# Mutating a nanobody against an ABC transporter-related protein

The target is an ABC transporter-related protein from Pseudomonadota.

Target sequence: MTTQPCALSVRDLTLAHRGRTALIGLNGRFEPGVATAVIGPNGAGKSSLLAALAGQLRPTAGQIERDPRSRIAYLPQQTAFDRSFPVSVHDLVAMGLWPRLGAWRRIDASHRALIDAALAQVGLADAARRPVAELSAGQWQRALFARLLLQDADVILLDEPFNAVDEQTTTDLLALLAQWVAQGRTVIAVLHDLAQVRRHFDQTLILSGQRCRAWGPTAEVLGTVEPSAAVAWLNPSAPWLQAA

Starting nanobody (both chains are numbered sequentially): QVQLVETGGGLVQAGGSLRLSCAASGRSISEFIVAWFRQAPGTEREFVALILPSDKTYYADSVKGRFVISRDNDKNMAYLQMNSLKSEDTAIYYCGALDDANNLFFSSPEGYDYWGQGTQVTVSS

Here is the predicted structure of the unmutated complex.
Amino acid sequence: MTTQPCALSVRDLTLAHRGRTALIGLNGRFEPGVATAVIGPNGAGKSSLLAALAGQLRPTAGQIERDPRSRIAYLPQQTAFDRSFPVSVHDLVAMGLWPRLGAWRRIDASHRALIDAALAQVGLADAARRPVAELSAGQWQRALFARLLLQDADVILLDEPFNAVDEQTTTDLLALLAQWVAQGRTVIAVLHDLAQVRRHFDQTLILSGQRCRAWGPTAEVLGTVEPSAAVAWLNPSAPWLQAA
Amino acid sequence: QVQLVETGGGLVQAGGSLRLSCAASGRSISEFIVAWFRQAPGTEREFVALILPSDKTYYADSVKGRFVISRDNDKNMAYLQMNSLKSEDTAIYYCGALDDANNLFFSSPEGYDYWGQGTQVTVSS
């Protein structure tokens, strides 16, 4: 199907982390050409949800459904990578091409041009040969987004991508995210800044107490005047009703 | 499914050399980031060297300049040439393979899905 977008559907999705339940019975669909924000308190299952959608955490129950031919790019929470490892910016970013090359193909001159273009697009053209350890937090995040650009994925999963990142870098990277949405890609991000969510995300999923408390258009889920009140109206048995 | 088998370990005097081999079967070694890790008694498995599908190589600081990782895709083999060996290089050496580009843990043991059984290297002073 040359025109069909790639959605992710979840059916009764239940997840555990370190033997503890992280998420119970999530049902819904992440639509192509839509940016969905995942918000909620720490420990509410947000990162576990993204890890499961990326295929790095097996569900304990339920299913994740998507076109098996679709490609997924996943940026995990940044505590996971040892930045003192002596990989160059160029080589880190070039790893994004690996899924597109297949096992028998080598990086050639046309692939090097793609790498250079991605670095330029994120403002790192002059840093290609530097070890990643020398990068500022903002430059590091720009390099990770250049790698994501090269993956050219149908589904893009971002776990707190702007945490501890300067304002100019955040603005630049949100513009890239908007381009992905305009291209029809499925974008899902864990965020904690409600102004970013209101301004840049079409849909919002609230997780609390290991359950979905609300999922829908951002304006309806967060409200325009009293976000907590709007959330209560959308899910009167939940939490924001907290007594559940 | 890929199976990895390490060979070439043994006892060697300080200052000496060994060449470890990692034979792959089931799938081509060219499909993977291939890495060597090592584990000394009482420690966790630590990164030694890796080679990307592009043939770029990276080394832990403790072995840089002394060890050389390489591979031969036609023979489906990876190698670790270890020179100027020191007593602190004594360990079981493991070959690992990684084929998931979303995985940023390519310098950590938890990033690797396929492992050999290990080969002992002992460096006597």

Every structure and binding effect described here is a computer prediction, not a measurement.

## Around the target's Trp98

The first candidate is E31D+S108D. The nanobody's Glu31, in CDR1, grazes the target's Trp98 and Ala103, while Ser108 in CDR3 has no lasting contact. Computed binding goes down, and no reliable pose emerges. Such sparse contacts do not explain the loss. The starting design remains the parent sequence, the best so far and the base for further mutations.

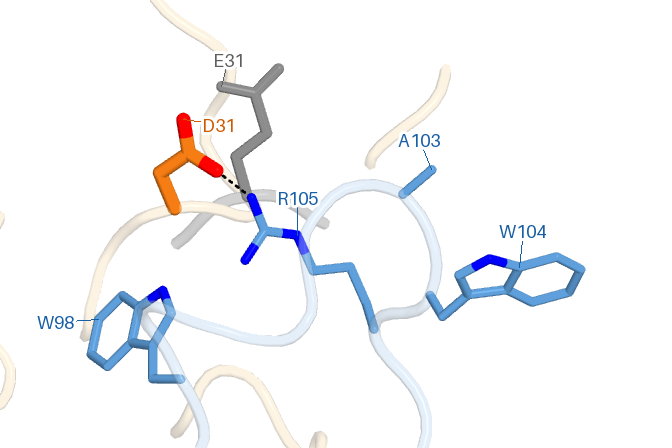
E31D near the target's Trp98, Ala103, Trp104 and Arg105, with the old side chain in gray, the new one in orange and target residues in blue. These views use one predicted model apiece and draw its polar contacts as dashes; a bond that most other predictions lack is treated as absent in the text.

Next comes S28T+P53W+N103S. Of the three nanobody residues, only Pro53 in CDR2 holds a steady contact, against the target's Trp98. This candidate is expected to be a stronger binder and becomes the parent sequence. Trp53 lies against both Met95 and Trp98, the backbone of Ser103 hydrogen-bonds to the target's Arg147, and Thr28 makes no regular contact. A large aromatic ring plausibly covers this hydrophobic patch better than proline, though the credit cannot be divided.

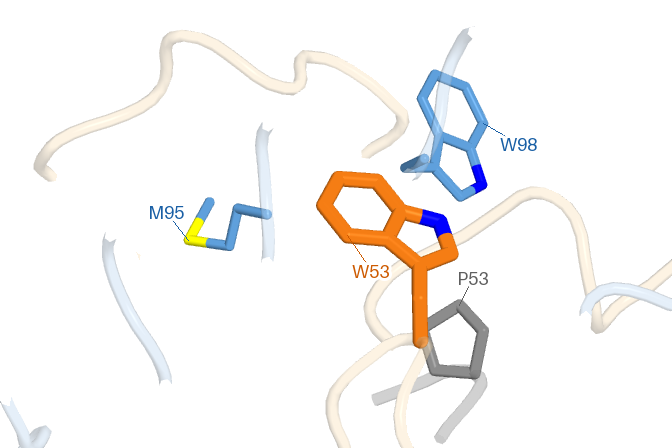
P53W beside the target's Met95 and Trp98.

## CDR3, from the target's Phe85 to Arg147

D100N+S107M alters Asp100, which brushes the target's Gln56 and Met95, and Ser107, which rests on its Phe85. The pair is predicted to be highly deleterious and is dropped. The model finds no convincing pose. Asp100's charge may help shape the loop, or methionine may crowd Phe85.

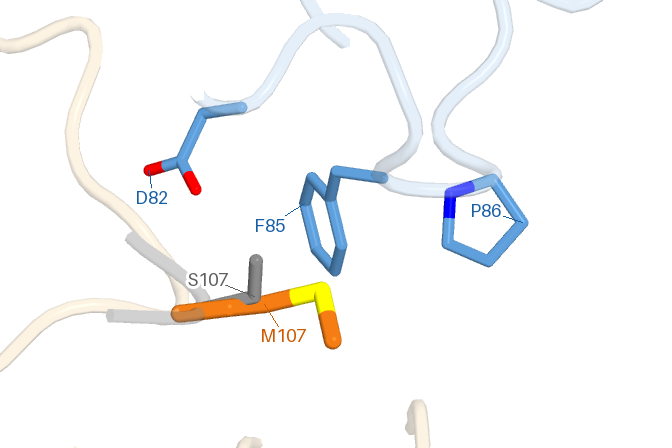
S107M with the target's Asp82, Phe85 and Pro86.

F105I+F106R replaces two aromatic residues. Phe105 touches the target's Ala80, while Phe106 sits among its Phe85, Val87, Leu92 and Met95. Computed binding falls, so the parent sequence stands. The placement becomes uncertain, probably because a charged arginine is costly to bury in so nonpolar a pocket.

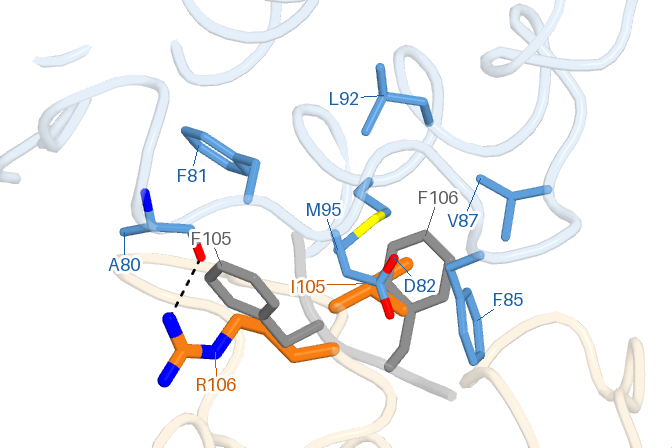
F105I+F106R among the target's Ala80, Phe81, Phe85, Val87, Leu92 and Met95.

In L98T+L104N, the nanobody's Leu98 has no persistent contact, and its Leu104 leans on the target's Phe81 and Trp140. The combination is predicted to be beneficial and is carried forward. Asn104 stays against Trp140 and hydrogen-bonds to the target's Gln78 and Arg147, while Thr98 just reaches the target's Trp98. Polar and aromatic groups meet at this site, which may suit a small, neutral amide.

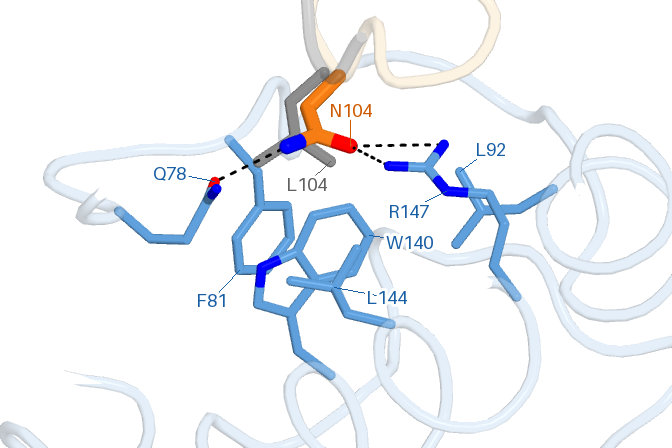
L104N near the target's Gln78, Phe81, Trp140 and Arg147.

A101V+F105L+S107N also lies within CDR3. Ala101 contacts the target's Trp98 and Pro99, Phe105 its Ala80, and Ser107 rests on Phe85 and now hydrogen-bonds to Asp82. Computed binding goes up, making this the new parent sequence. Val101 fits against Met95, Pro99 and Gln151, with a backbone hydrogen bond to Arg147. Leu105 meets Phe81, and Asn107 keeps Phe85 but not Asp82. Valine's extra methyl groups may fill space that alanine left empty.

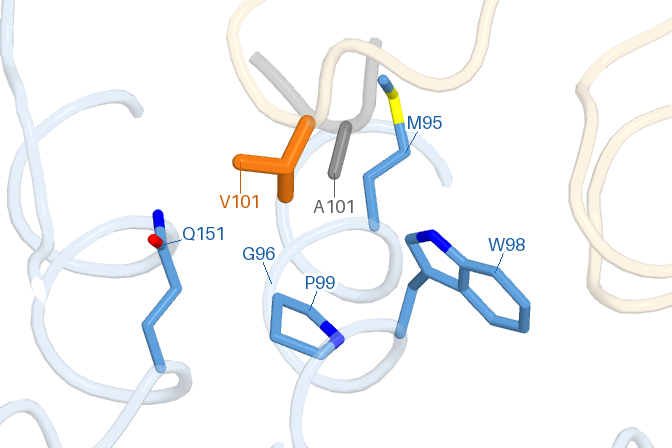
A101V with the target's Met95, Trp98, Pro99 and Gln151.

## The nanobody's Tyr58 and the CDR3 loop

The following candidate is Y58L+N104D. Tyr58, in CDR2, lies along the target's Phe85, Pro86 and Val87 and hydrogen-bonds to Asp91 and the Ser88 backbone. Asn104 touches the target's Phe81 and Trp140 and bonds to Arg147. A much weaker binder is expected, and the mutations are discarded. No dependable pose remains. Leucine cannot make tyrosine's side-chain hydrogen bonds, and aspartate may be hard to bury beside aromatic rings, even near an arginine.

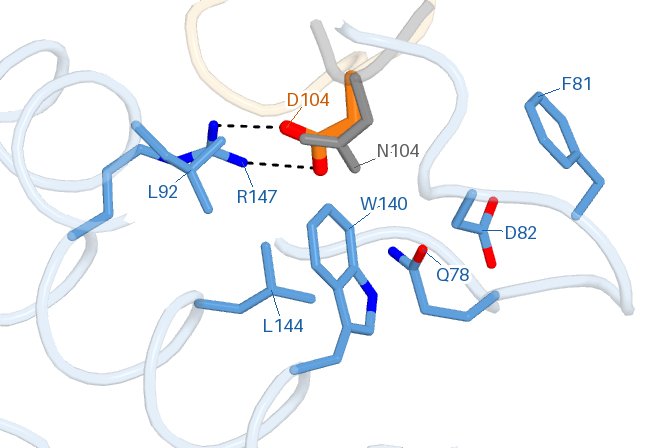
N104D near the target's Gln78, Phe81, Asp82, Trp140 and Arg147.

Y58V+D100Y+F106N changes the same tyrosine, along with Asp100, which skims the target's Met95, and the pocket-filling Phe106. The set is predicted to be very harmful and is not kept. The nanobody has no well-defined position, plausibly because two large rings that flank the target's Phe85 disappear together.

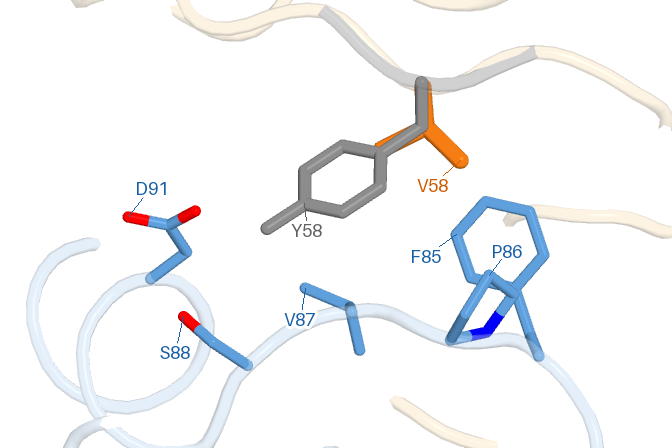
Y58V laid onto the parent's pose, beside the target's Phe85, Pro86, Val87, Ser88 and Asp91.

N104L+F106L+N107S takes Asn104 from beside the target's Arg147, Phe106 from its pocket and Asn107 from against Phe85. Computed binding drops sharply, leaving the parent sequence unchanged. Leu104 touches Gln78 and Trp140 without bonding to Arg147, and Leu106 reaches only Phe85 and Met95. Ser107 regains its hydrogen bond to Asp82, which apparently cannot offset the lost Arg147 bond and emptier pocket.

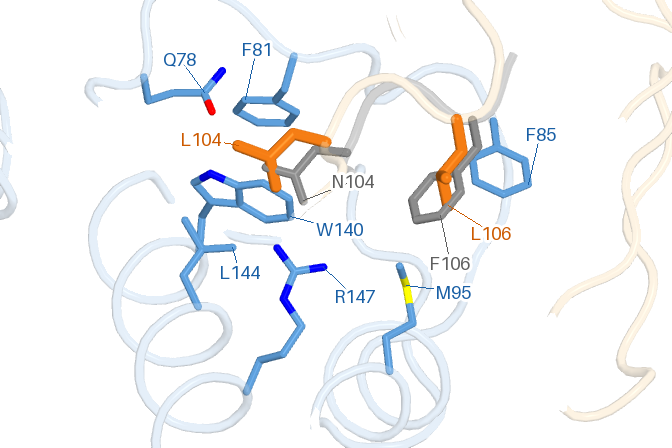
N104L+F106L among the target's Gln78, Phe81, Phe85, Met95, Trp140 and Arg147.

D100Y+N107S pairs two mutations already seen, at residues that graze the target's Met95 and rest on its Phe85, respectively. This candidate is expected to be a far weaker binder and is set aside. Its pose is unresolved. Earlier parent sequences accommodate Ser107, so suspicion falls on the loss of Asp100, whose faint contact does not explain the effect.

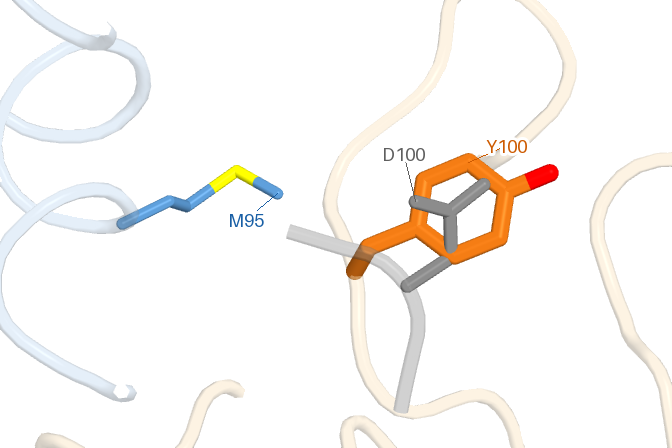
D100Y laid onto the parent's pose, next to the target's Met95.

Y58S+N104F+N107L shrinks the tyrosine that bonds to the target's Asp91 and puts hydrophobic side chains in place of the asparagines by its Arg147 and Phe85. The prediction is strongly deleterious, and the parent sequence is retained. No trustworthy complex forms. Serine is probably too short to replace tyrosine, and phenylalanine cannot reproduce the amide's bond to Arg147.

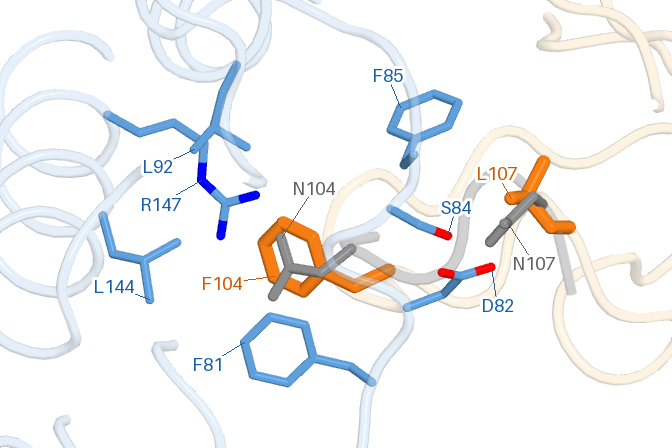
N104F+N107L near the target's Phe81, Asp82, Phe85, Leu144 and Arg147.

## The target's helix at Asp91 and Met95

I33M+K56A changes Ile33 in CDR1, which contacts the target's Met95, and Lys56 in CDR2, which lies against its Asp91. These mutations are predicted to be helpful and join the parent sequence. Both new residues touch those partners only lightly, while the nanobody's Asn102 recovers a hydrogen bond to the target's Gln151. The contacts give no clear reason for the gain, but a positive charge beside Asp91 appears dispensable.

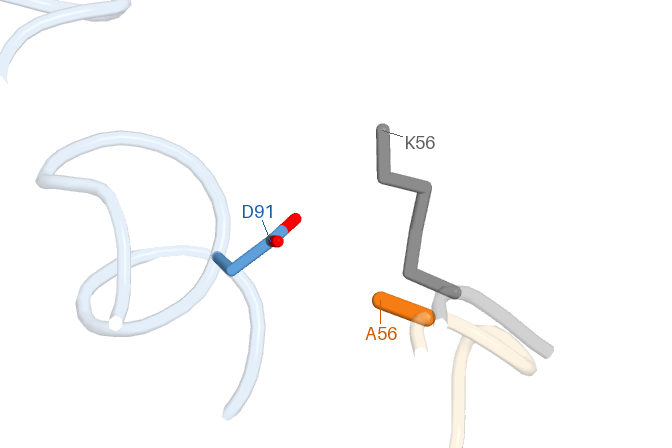
K56A beside the target's Asp91.

In M33F+V101Q+F106M, Met33 starts at the edge of the target's Met95, Val101 against Met95, Pro99 and Gln151, and Phe106 in its pocket. Computed binding goes down steeply, and the candidate is dropped. Phe33 settles on Met95. Gln101 bonds to the target's Gly96 backbone but loses the Met95 contact and the backbone bond to Arg147, while Met106 misses Leu92. The new contacts seem a poor trade for the snug fit of valine and phenylalanine.

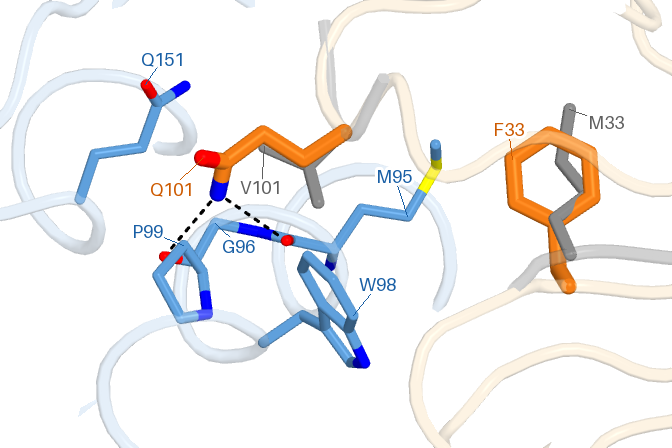
M33F+V101Q with the target's Met95, Gly96, Trp98, Pro99 and Gln151.

M33W+Y58F+L105K alters Met33 and Leu105, which brush the target's Met95 and Phe81, and removes the hydroxyl from Tyr58, the partner of Ser88 and Asp91. A much weaker binder is predicted, so none is adopted. The pose is again uncertain. The hydroxyl's hydrogen bonds may matter even with the ring intact, although tryptophan's bulk or lysine's charge could also be responsible.

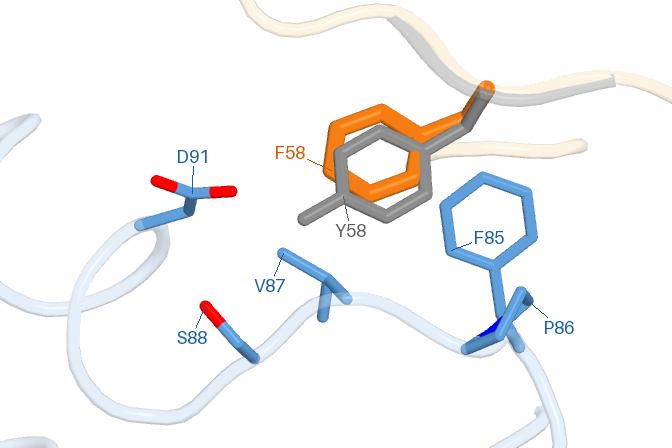
Y58F laid onto the parent's pose, by the target's Phe85, Pro86, Val87, Ser88 and Asp91.

V101A+F106L trims Val101, set against the target's Met95, Pro99 and Gln151, and Phe106, set among Phe85, Val87, Leu92 and Met95. The pair is predicted to be harmful and is not kept. Ala101 touches only Trp98 and Pro99, with no backbone bond to Arg147, and Leu106 falls short of Leu92. Both sites are probably underfilled.

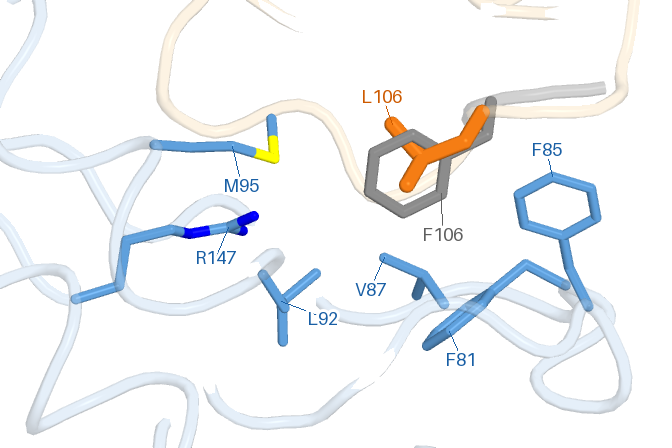
F106L among the target's Phe81, Phe85, Val87, Leu92 and Met95.

## The whole interface

The best design carries S28T+I33M+P53W+K56A+L98T+A101V+N103S+L104N+F105L+S107N. It is expected to be a far stronger binder than the starting nanobody, and its interface is modelled with confidence.

Final sequence: QVQLVETGGGLVQAGGSLRLSCAASGRTISEFMVAWFRQAPGTEREFVALILWSDATYYADSVKGRFVISRDNDKNMAYLQMNSLKSEDTAIYYCGATDDVNSNLFNSPEGYDYWGQGTQVTVSS

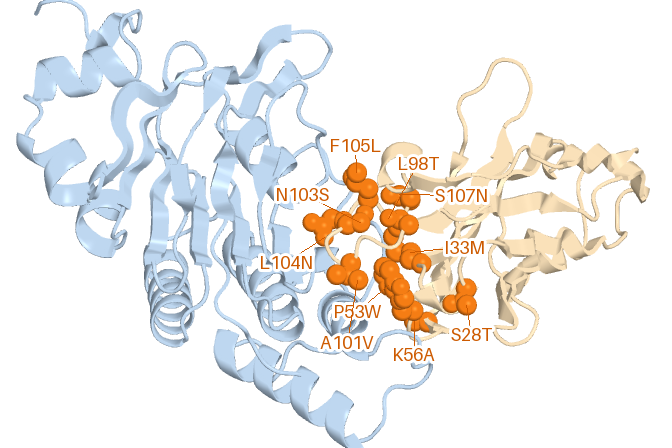
The final complex, with the target in pale blue, the nanobody in pale orange and side chains that differ from the start as orange spheres.

No mutation is tested alone, so preferences at single positions are inferences. The predictions favor aromatic anchors on the target's hydrophobic surface: Phe106 in the pocket of Phe85, Val87, Leu92 and Met95, Trp53 over Met95 and Trp98, and Tyr58 along Phe85 to Val87, bonding to Ser88 and Asp91. The nanobody's Phe47, Leu50 and Asn107 help enclose Phe85, and its Asp74 forms a salt bridge with the target's Arg105.

Around the target's Arg147, the predictions favor a compact hydrophobic Val101 and a small, neutral, polar Asn104, with backbone hydrogen bonds from residues 101 to 103 and a bond from Asn102 to the target's Gln151.

They argue against smaller, polar or charged replacements for Phe106, against shrinking Val101 or making it polar, and against acidic or bulky hydrophobic residues at 104. Every candidate that replaces Tyr58 or Asp100 loses a well-defined pose, so both are best left in place, even though Asp100 hardly meets the target.